Mutations in a minibinder modelled against an Actinomycetota COG1399 protein

The target is a COG1399 protein from Actinomycetota, clustered with ribosomal protein L32p, and its sequence here may cover only one domain: MNHSIPLRRPGAEVGDTHEVRAEFSAGPFDLYGRHHEVTKVEAEVGVTRLSEGLHLDVRVVAKVLTACDRTLEPTELELDFGDSEFLSGPNDSEVCVQDWTLDLARYTERALPNEVPMQVFSPGTEPVHPDGDGDEVDPRWRSLDGLFASRS

The starting design is a 78-residue minibinder: GLLLIIINFHRSFMAFLRRAREELERLKRQAGTPKGQLEYYKKYSEYFREAKRNQFILNQMKYEYMKRYGVLPPPIPV

Co-folded model of the target and the binder:
Amino acid sequence: MNHSIPLRRPGAEVGDTHEVRAEFSAGPFDLYGRHHEVTKVEAEVGVTRLSEGLHLDVRVVAKVLTACDRTLEPTELELDFGDSEFLSGPNDSEVCVQDWTLDLARYTERALPNEVPMQVFSPGTEPVHPDGDGDEVDPRWRSLDGLFASRS
Amino acid sequence: GLLLIIINFHRSFMAFLRRAREELERLKRQAGTPKGQLEYYKKYSEYFREAKRNQFILNQMKYEYMKRYGVLPPPIPV
């Protein structure tokens, strides 16, 4: 199914925000020497009308099935990522916007490989210190709020 | 070496994130007008884009380290 999200809505006023939610699937890919199957993608798109354009928020949660790097067992990842962009015009290739329309499926397929961890461990096989328990990376850290909260 | 480059980049990235958060908090407190709101969202998007670029670069450096040495680089002390 095409997940093209129009970003401009008739009747919206400056300061108005609207949200669109979608669920879809994405194609498999190979990375870091293992195969990845994308089993579910859920997305939320927030659009805020501003006096000189739009603010676009995209948040994606994807479930990805791959193999544990220690045991080779099937392992499911939950990846949480997104983008935030100010749009002063109808096109933005970085977030897959053309003619004020977001291609959400294309955005997800382009962004998802960059979010996959280099090493994948099934529960109970993780290294002793997978980056400490006190400064653990939140999967939501790709959003600016989550990123800053988890790092500072 | 490559490890030192990764450590230095990671530390610079963390410093950028702290500064970006501080500036965004300041702008948000001053975003009571349409002009202030616009400035806040413009800066938010600029910092978010820069953070994504820095994260991508750091990930590529860590991947190159893993390819070269067979293990991920050690956790960075900060």
């Amino acid at each position: 199914m095409n997940h093209s999200i129009p970003l401009r809505r008739p009747g919206a006023e400056v300061g108005d925000t609207h949200e669109v939610r979608a669920e879809f699937s994405a194609g498999p890919f190979d990375l870091y020497g293992r195969h990845h199957e994308v089993t579910k993608v859920e997305a939320e798109v927030g659009v805020t009308r501003l006096s000189e354009g739009l603010h676009l928020d995209v948040r994606v949660v994807a479930k990805v099935l791959t193999a544990c790097d220690r045991t080779l067992e099937p392992t499911e990842l939950e990846l949480d990522f997104g983008d935030s962009e100010f749009l002063s015009g109808p096109n933005d290739s970085e977030v897959c916007v053309q003619d004020w329309t977001l291609d959400l499926a294309r955005y997800t397929e382009r962004a998802l490989p960059n979010e996959v961890p280099m090493q994948v461990f099934s529960p109970g096989t993780e290294p002793v210190h997978p980056d400490g328990d006190g400064d653990e990376v939140d999967p939501r850290w790709r959003s600016l709020d989550g990123l800053f909260a988890s790092r500072s | 070496g490559l490890l030192l480059i990764i450590i230095n980049f990671h530390r610079s990235f963390m410093a950028f994130l702290r500064r970006a958060r501080e500036e965004l908090e300041r702008l948000k407190r001053q975003a009571g007008t349409p002009k202030g709101q616009l400035e806040y969202y413009k800066k938010y998007s600029e910092y978010f884009r820069e953070a994504k670029r820095n994260q991508f670069i750091l990930n590529q450096m860590k991947y190159e380290y893993m390819k070269r040495y067979g293990v991920l680089p050690p956790p960075i002390p900060v």

The binder's second helix lies along the target strand from Gly82 to Phe86, meeting the target's Leu50 and His55 at one end and Tyr32, Met118 and Gln119 at the other. In between, it faces the target's acidic Asp83, Glu85, Glu94 and Glu115. The binder's first helix touches the target's Leu147 and Phe148, and its tail loop reaches Met118 and Gln119. None of these binders has been made or assayed, so all structures and binding effects are predictions. Mutations are always in the binder, and each candidate is built from and compared with the best design so far.

The first candidate changes asparagine 8 to leucine and methionine 66 to leucine. Asn8, in the first helix, has no stable contact with the target, while Met66, in the second, rests against the target's Gln119. The candidate outperforms the start in silico, and both mutations are kept. Leu8 is also out of contact, and Leu66 still meets Gln119. Leucine may stabilize the first helix better than asparagine does, but the two mutations cannot be credited separately.

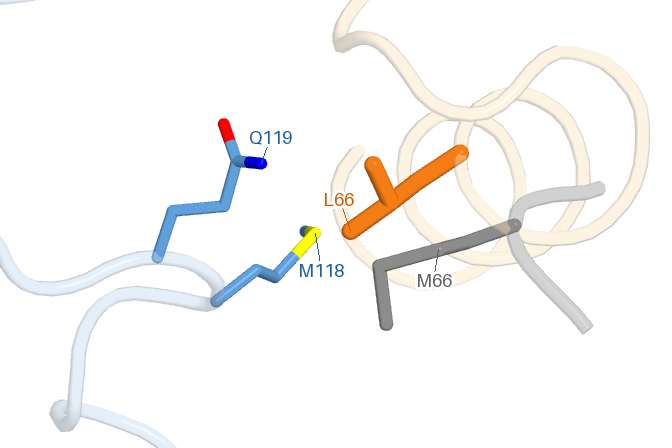
Methionine 66 to leucine near Met118 and Gln119, with the old side chain gray, the new one orange and target residues blue. Only one of the repeated predictions is pictured each time, with dashes for its possible hydrogen bonds; the text counts only contacts that most of the models share.

The next mutation is arginine 49 to isoleucine, at a second-helix position that forms a salt bridge with the target's Glu85. Computed binding goes down, and Arg49 stays. Isoleucine only grazes Glu85, and the binder shifts. A short hydrocarbon side chain probably cannot replace a long, positive one on this acidic surface.

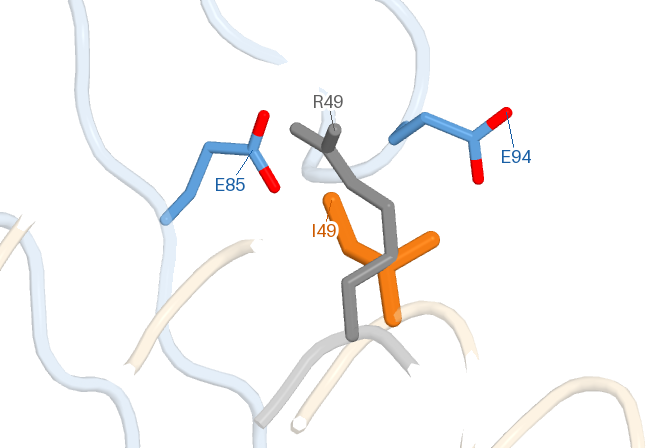
Arginine 49 to isoleucine, with the target's Glu85 and Glu94.

Another candidate changes tyrosine 63 to glutamate, replacing a second-helix ring that lies against the target's Tyr32 and Met118. It ranks about level and is not adopted. Glu63 keeps Met118 but loses Tyr32. As the binder moves, its Pro74 finds the target's His129 and its Leu72 leaves Gln119. The ring seems dispensable, or the new contact compensates.

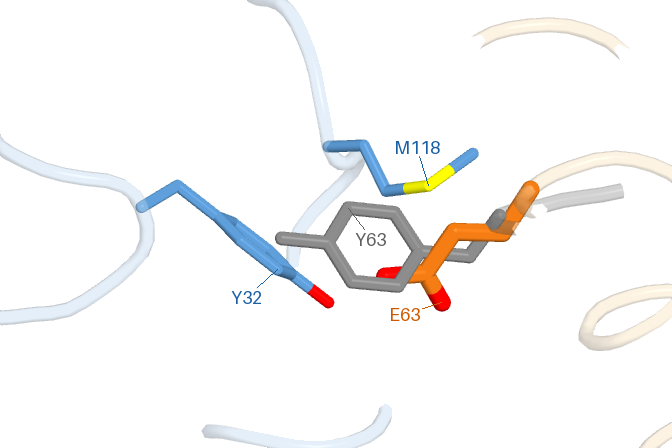
Tyrosine 63 to glutamate, with the target's Tyr32 and Met118.

Leucine 58 to methionine alters a second-helix residue with no lasting target contact. The calculation strongly favors it, and it becomes the best design so far. Met58 has no lasting contact either, but the binder settles differently: its Lys52 and Gln55 gain hydrogen bonds to the target's Asn114, while its Ser45 loses one to the Phe86 backbone. The benefit is presumably indirect, with the flexible methionine perhaps letting the helix seat better against Asn114.

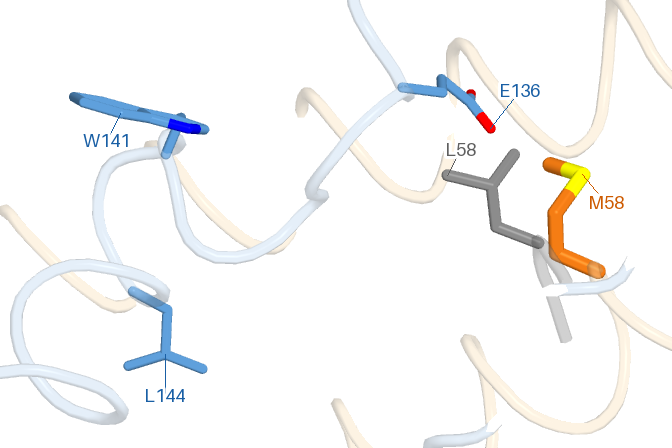
Leucine 58 to methionine, with the target's Glu136, Trp141 and Leu144.

In the tail, one candidate combines proline 75 to phenylalanine with isoleucine 76 to phenylalanine. Pro75 sits against the target's Gly132, and Ile76 has no regular partner. The pair is far inferior by the score and is dropped. Phe75 reaches the target's Glu136 and Val137, Phe76 stays unengaged, and the binder shifts, losing the hydrogen bonds from its Lys52 and Gln55 to Asn114. The added bulk or the loss of proline's rigidity may disturb the seating.

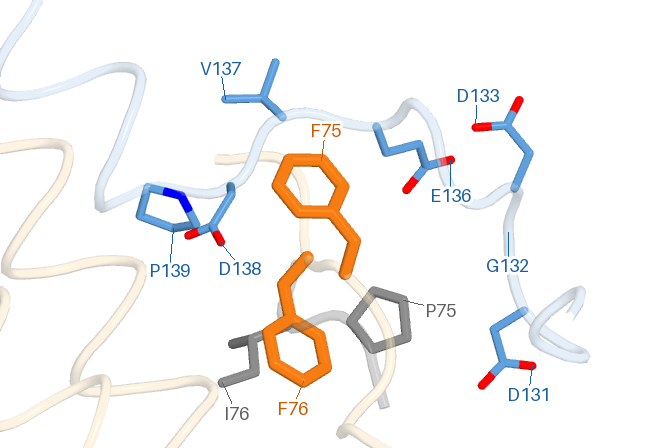
Proline 75 to phenylalanine and isoleucine 76 to phenylalanine, beside target residues including Gly132, Glu136 and Val137.

Tyrosine 44 to lysine replaces a second-helix residue that touches the target's Ser84 and Arg151 and hydrogen-bonds to the latter. This candidate ranks better, and Lys44 is carried forward. Lysine keeps only the Ser84 contact. The binder's Ser45 gains a backbone hydrogen bond to Ser84, while its Tyr63 loses a bond to the target's Gly33. A slimmer side chain may let the helix fit the strand better, and a positive charge plausibly suits this largely acidic target.

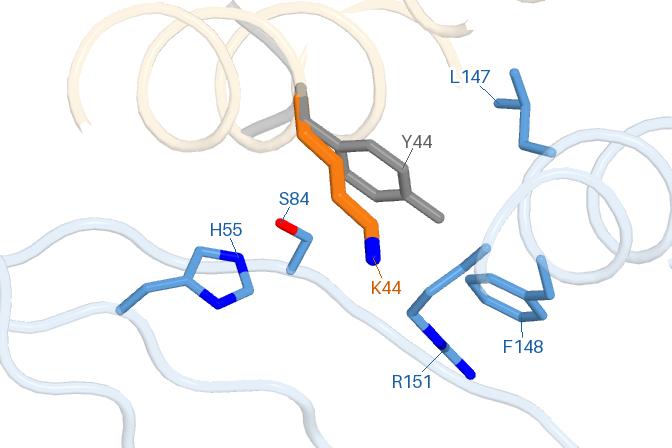
Tyrosine 44 to lysine, with target residues including His55, Ser84 and Arg151.

Lysine 42 to leucine is paired with leucine 66 to aspartate. Lys42 lies on the target's Phe86, and Leu66 now covers both Met118 and Gln119. Computed binding falls sharply, and neither mutation is kept. Leu42 still meets Phe86, but Asp66 abandons its patch for a hydrogen bond to the target's His129. The binder shifts and loses contacts with the target's Leu50 and Ser84. A charge in place of nonpolar packing at 66 is a likely cause, though Leu42 may contribute.

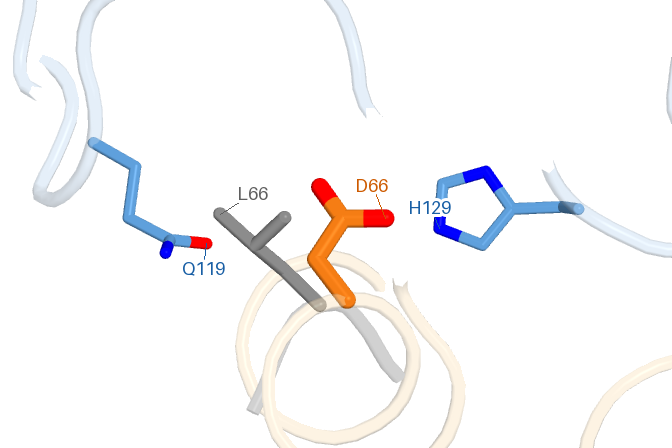
Leucine 66 to aspartate near the target's Gln119 and His129, with the old binder laid onto the new pose.

The following candidate carries tyrosine 41 to lysine and lysine 44 to alanine. Tyr41, in the second helix, presses on the target's Leu50 and His55, and Lys44 on Ser84. It underperforms by a wide margin in silico and is discarded. Lys41 reaches the same partners, but Ala44 loses its contact, and in the shifted complex the binder's Ser45 and Phe48 also lose their links to Ser84. Losing the broad ring, the support at Ser84, or both could explain the result.

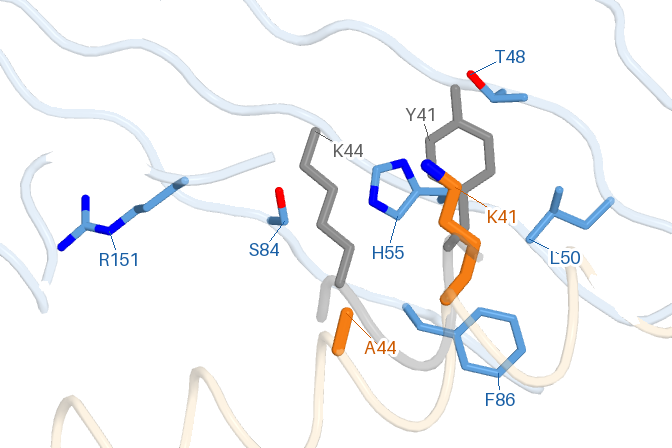
Tyrosine 41 to lysine and lysine 44 to alanine, with target residues including Leu50, His55 and Ser84.

Leucine 38 to threonine comes with isoleucine 76 to histidine. Leu38, early in the second helix, contacts the target's Leu50, Glu52 and Phe86, whereas Ile76 is unengaged. The calculation disfavors the pair, which is set aside. Thr38 keeps Glu52 and hydrogen-bonds to the target's Ser51 but loses both hydrophobic partners, and His76 only brushes the target's Asp138. The new bond probably does not repay the lost packing, although the mutations are not tested apart.

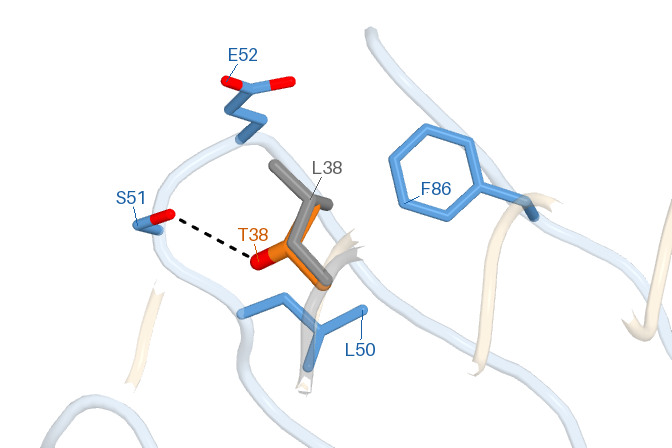
Leucine 38 to threonine, with the target's Leu50, Ser51, Glu52 and Phe86.

Tyrosine 41 to leucine and tyrosine 63 to leucine together remove the rings that meet the target's Leu50 and His55, and its Tyr32 and Met118, respectively. The candidate ranks much worse, so both tyrosines remain. Leu41 touches Thr48 and His55 but not Leu50, Leu63 keeps only Met118, and the binder's Gln37 also loses Leu50. Since position 63 tolerates glutamate in an earlier design, suspicion falls mainly on position 41.

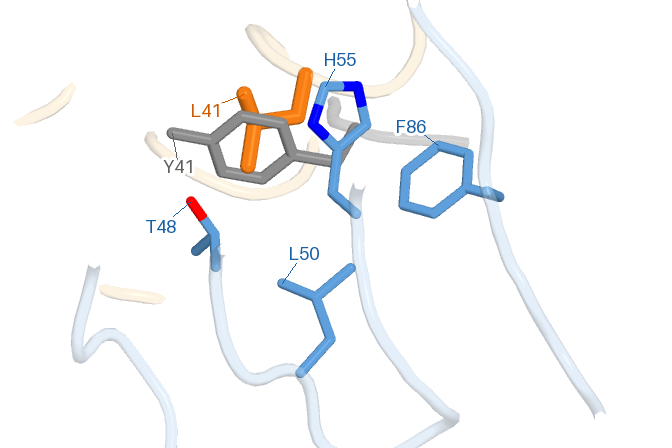
Tyrosine 41 to leucine, with the target's Thr48, Leu50, His55 and Phe86.

Leucine 72 to glutamine changes a tail residue that nestles against the target's Met118, Gln119 and Asp133. Computed binding drops steeply, and Leu72 is retained. Glutamine still touches Met118 and Gln119 and even hydrogen-bonds to Gln119, but Asp133 is lost and the binder moves. The patch appears to prefer a nonpolar cover to an extra polar bond.

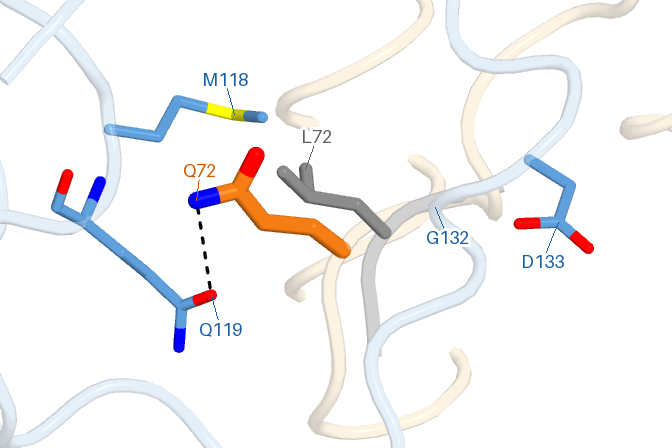
Leucine 72 to glutamine, with the target's Met118, Gln119, Gly132 and Asp133.

Glutamate 25 to alanine trims a first-helix residue that does not consistently touch the target. The score is essentially unchanged, and the mutation is not taken up. Alanine is likewise out of contact. A salt bridge appears between the binder's Lys44 and the target's Asp57, but it also occurs in lower-ranked candidates and so says little about the outcome.

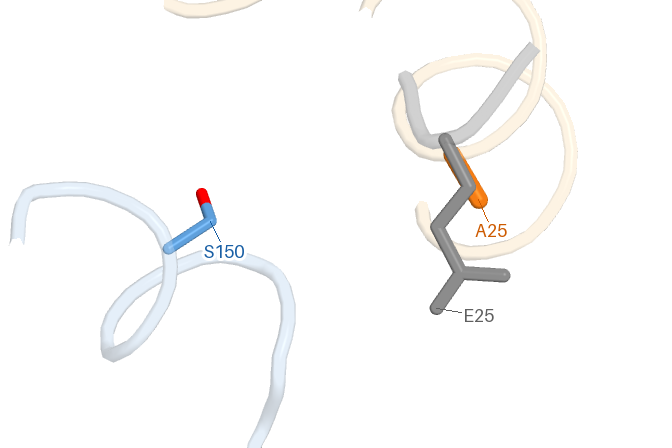
Glutamate 25 to alanine, with the target's Ser150.

Also in the first helix, phenylalanine 13 to proline is combined with lysine 28 to arginine. Phe13 has no persistent target contact, and Lys28 just skims the target's Ser150. The candidate is inferior by the score and goes no further. Neither new residue engages the target, so contacts explain little. Proline lacks the backbone amide hydrogen that a helix needs and may distort this one.

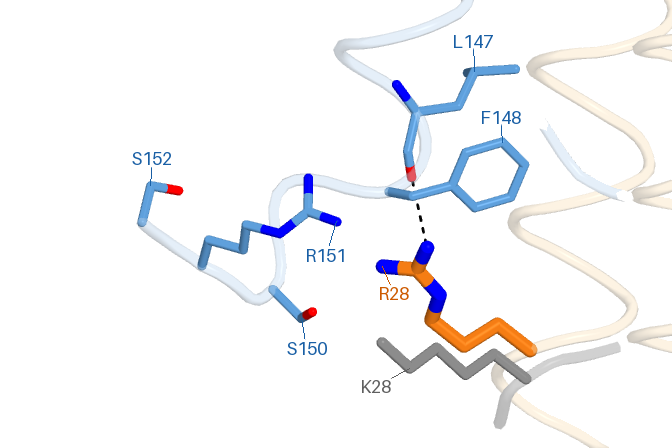
Lysine 28 to arginine, with target residues including Leu147, Phe148 and Ser150.

Arginine 21 to glutamate reverses the charge of a first-helix residue resting on the target's Leu147. The calculation shows no clear preference, and Arg21 stays. Glutamate loses the contact and the binder shifts, which suggests that this contact contributes little.

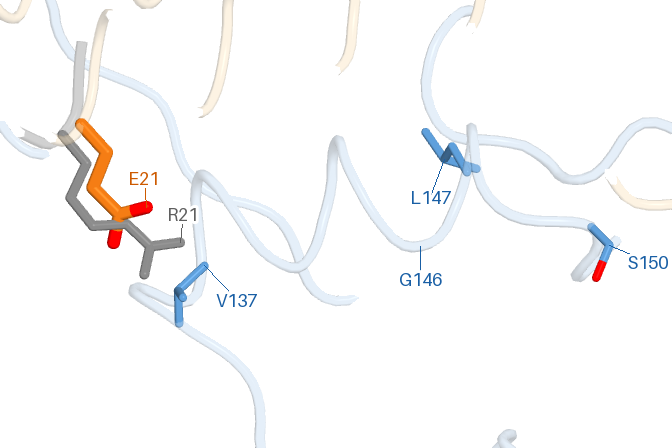
Arginine 21 to glutamate, with target residues including Gly146, Leu147 and Ser150.

Leucine 66 to serine alters the side chain lying over the target's Met118 and Gln119. It underperforms badly in silico and is rejected. Serine holds neither partner, and contacts elsewhere are unchanged. This isolates position 66 and suggests that a small polar residue cannot supply the packing needed there.

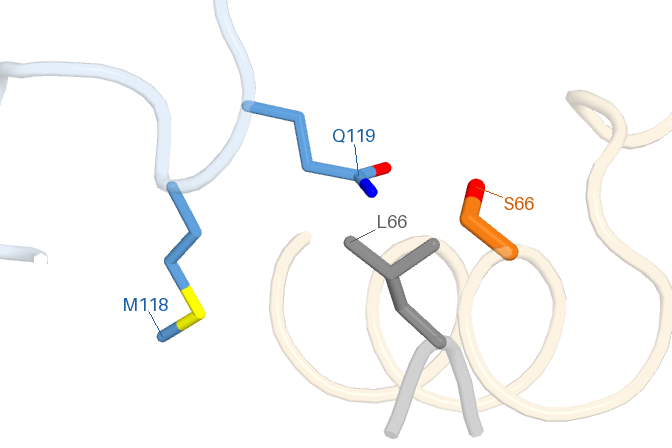
Leucine 66 to serine, with the target's Met118 and Gln119.

Arginine 21 to alanine shortens the residue that touches the target's Leu147. Computed binding holds roughly steady, and the best design so far stands. Alanine is out of contact, the binder's Pro75 gains the target's Asp135, and its Arg49 loses a salt bridge to Glu94. As with glutamate, position 21 looks permissive.

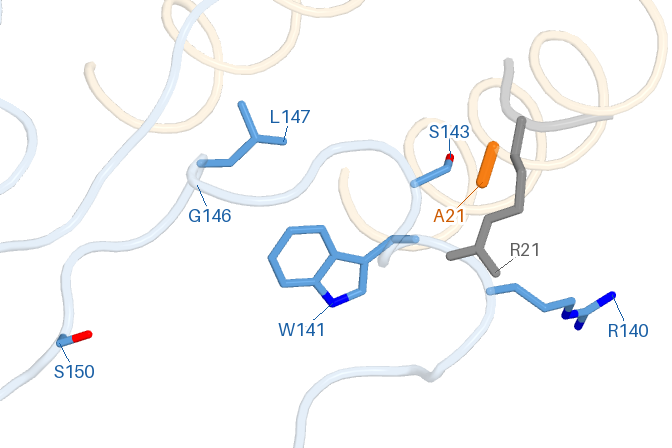
Arginine 21 to alanine, with target residues including Gly146, Leu147 and Ser150.

Leucine 66 to methionine restores the starting residue where leucine meets the target's Met118 and Gln119. The two rank about equally, and leucine is kept. Methionine covers both partners, so either sizeable nonpolar side chain seems to serve. This hints that the first candidate's gain owes more to Leu8, although the design has changed since then.

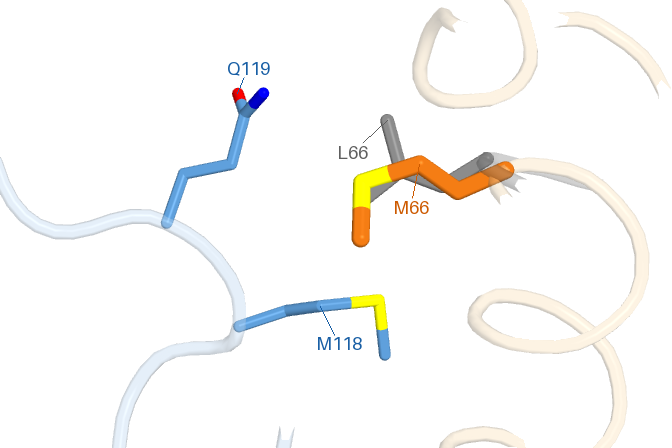
Leucine 66 to methionine, with the target's Met118 and Gln119.

Phenylalanine 13 to tyrosine adds a hydroxyl to a first-helix residue with no regular target partner. The score hardly moves, and the mutation is not adopted. Tyr13 also stays out of contact, which probably explains why the hydroxyl matters so little.

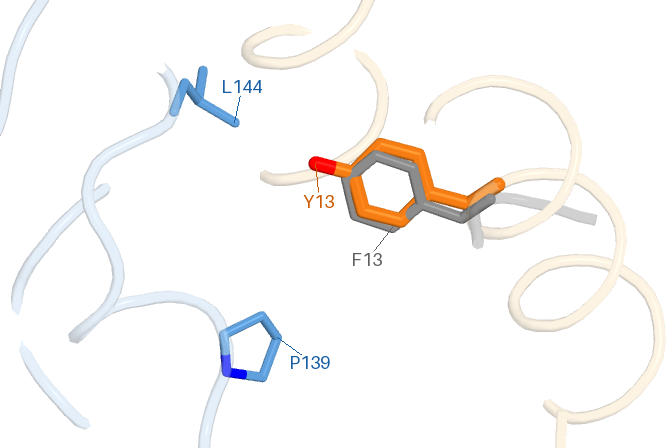
Phenylalanine 13 to tyrosine, with the target's Pro139 and Leu144.

The best design overall carries asparagine 8 to leucine, tyrosine 44 to lysine, leucine 58 to methionine and methionine 66 to leucine. It ranks far better than the start, and its interface is predicted with confidence. Its sequence is: GLLLIIILFHRSFMAFLRRAREELERLKRQAGTPKGQLEYYKKKSEYFREAKRNQFIMNQMKYEYLKRYGVLPPPIPV

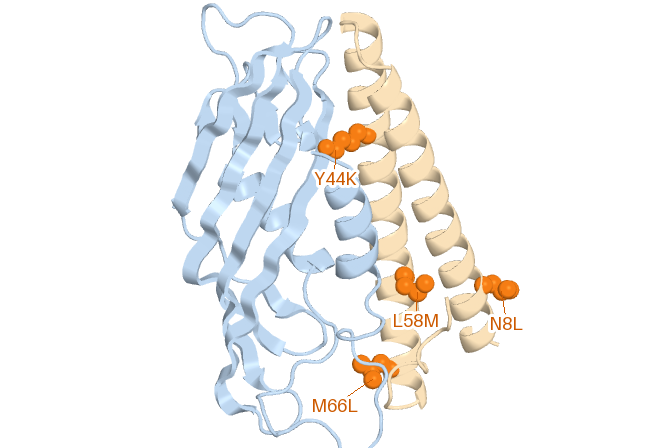
The final complex, with the target pale blue, the binder pale orange and side chains that differ from the start as orange spheres.

Against this target, the predictions favor a long helix with nonpolar packing at both ends. At one end, the target's Met118 and Gln119 call for leucine or methionine at binder position 66 and leucine at 72. At the other, its Leu50, His55 and Phe86 appear to suit the binder's Leu38 and Tyr41, though that evidence comes from paired mutations. In between, the calculation favors Arg49 facing the target's Glu85, lysine over tyrosine at 44 beside Ser84, and Met58, which seems to help the binder's Lys52 and Gln55 bond to the target's Asn114. The binder's Phe48 and Asn59 also sit in the interface but are untested. Positions 21, 25 and 63 accept the single mutations tried, and 13 accepts tyrosine. The predictions argue against polar residues at 66 or 72, even when they add a hydrogen bond, and against losing the charge at 49. Less certainly, they also disfavor proline within the first helix and bulky rings at 75 and 76.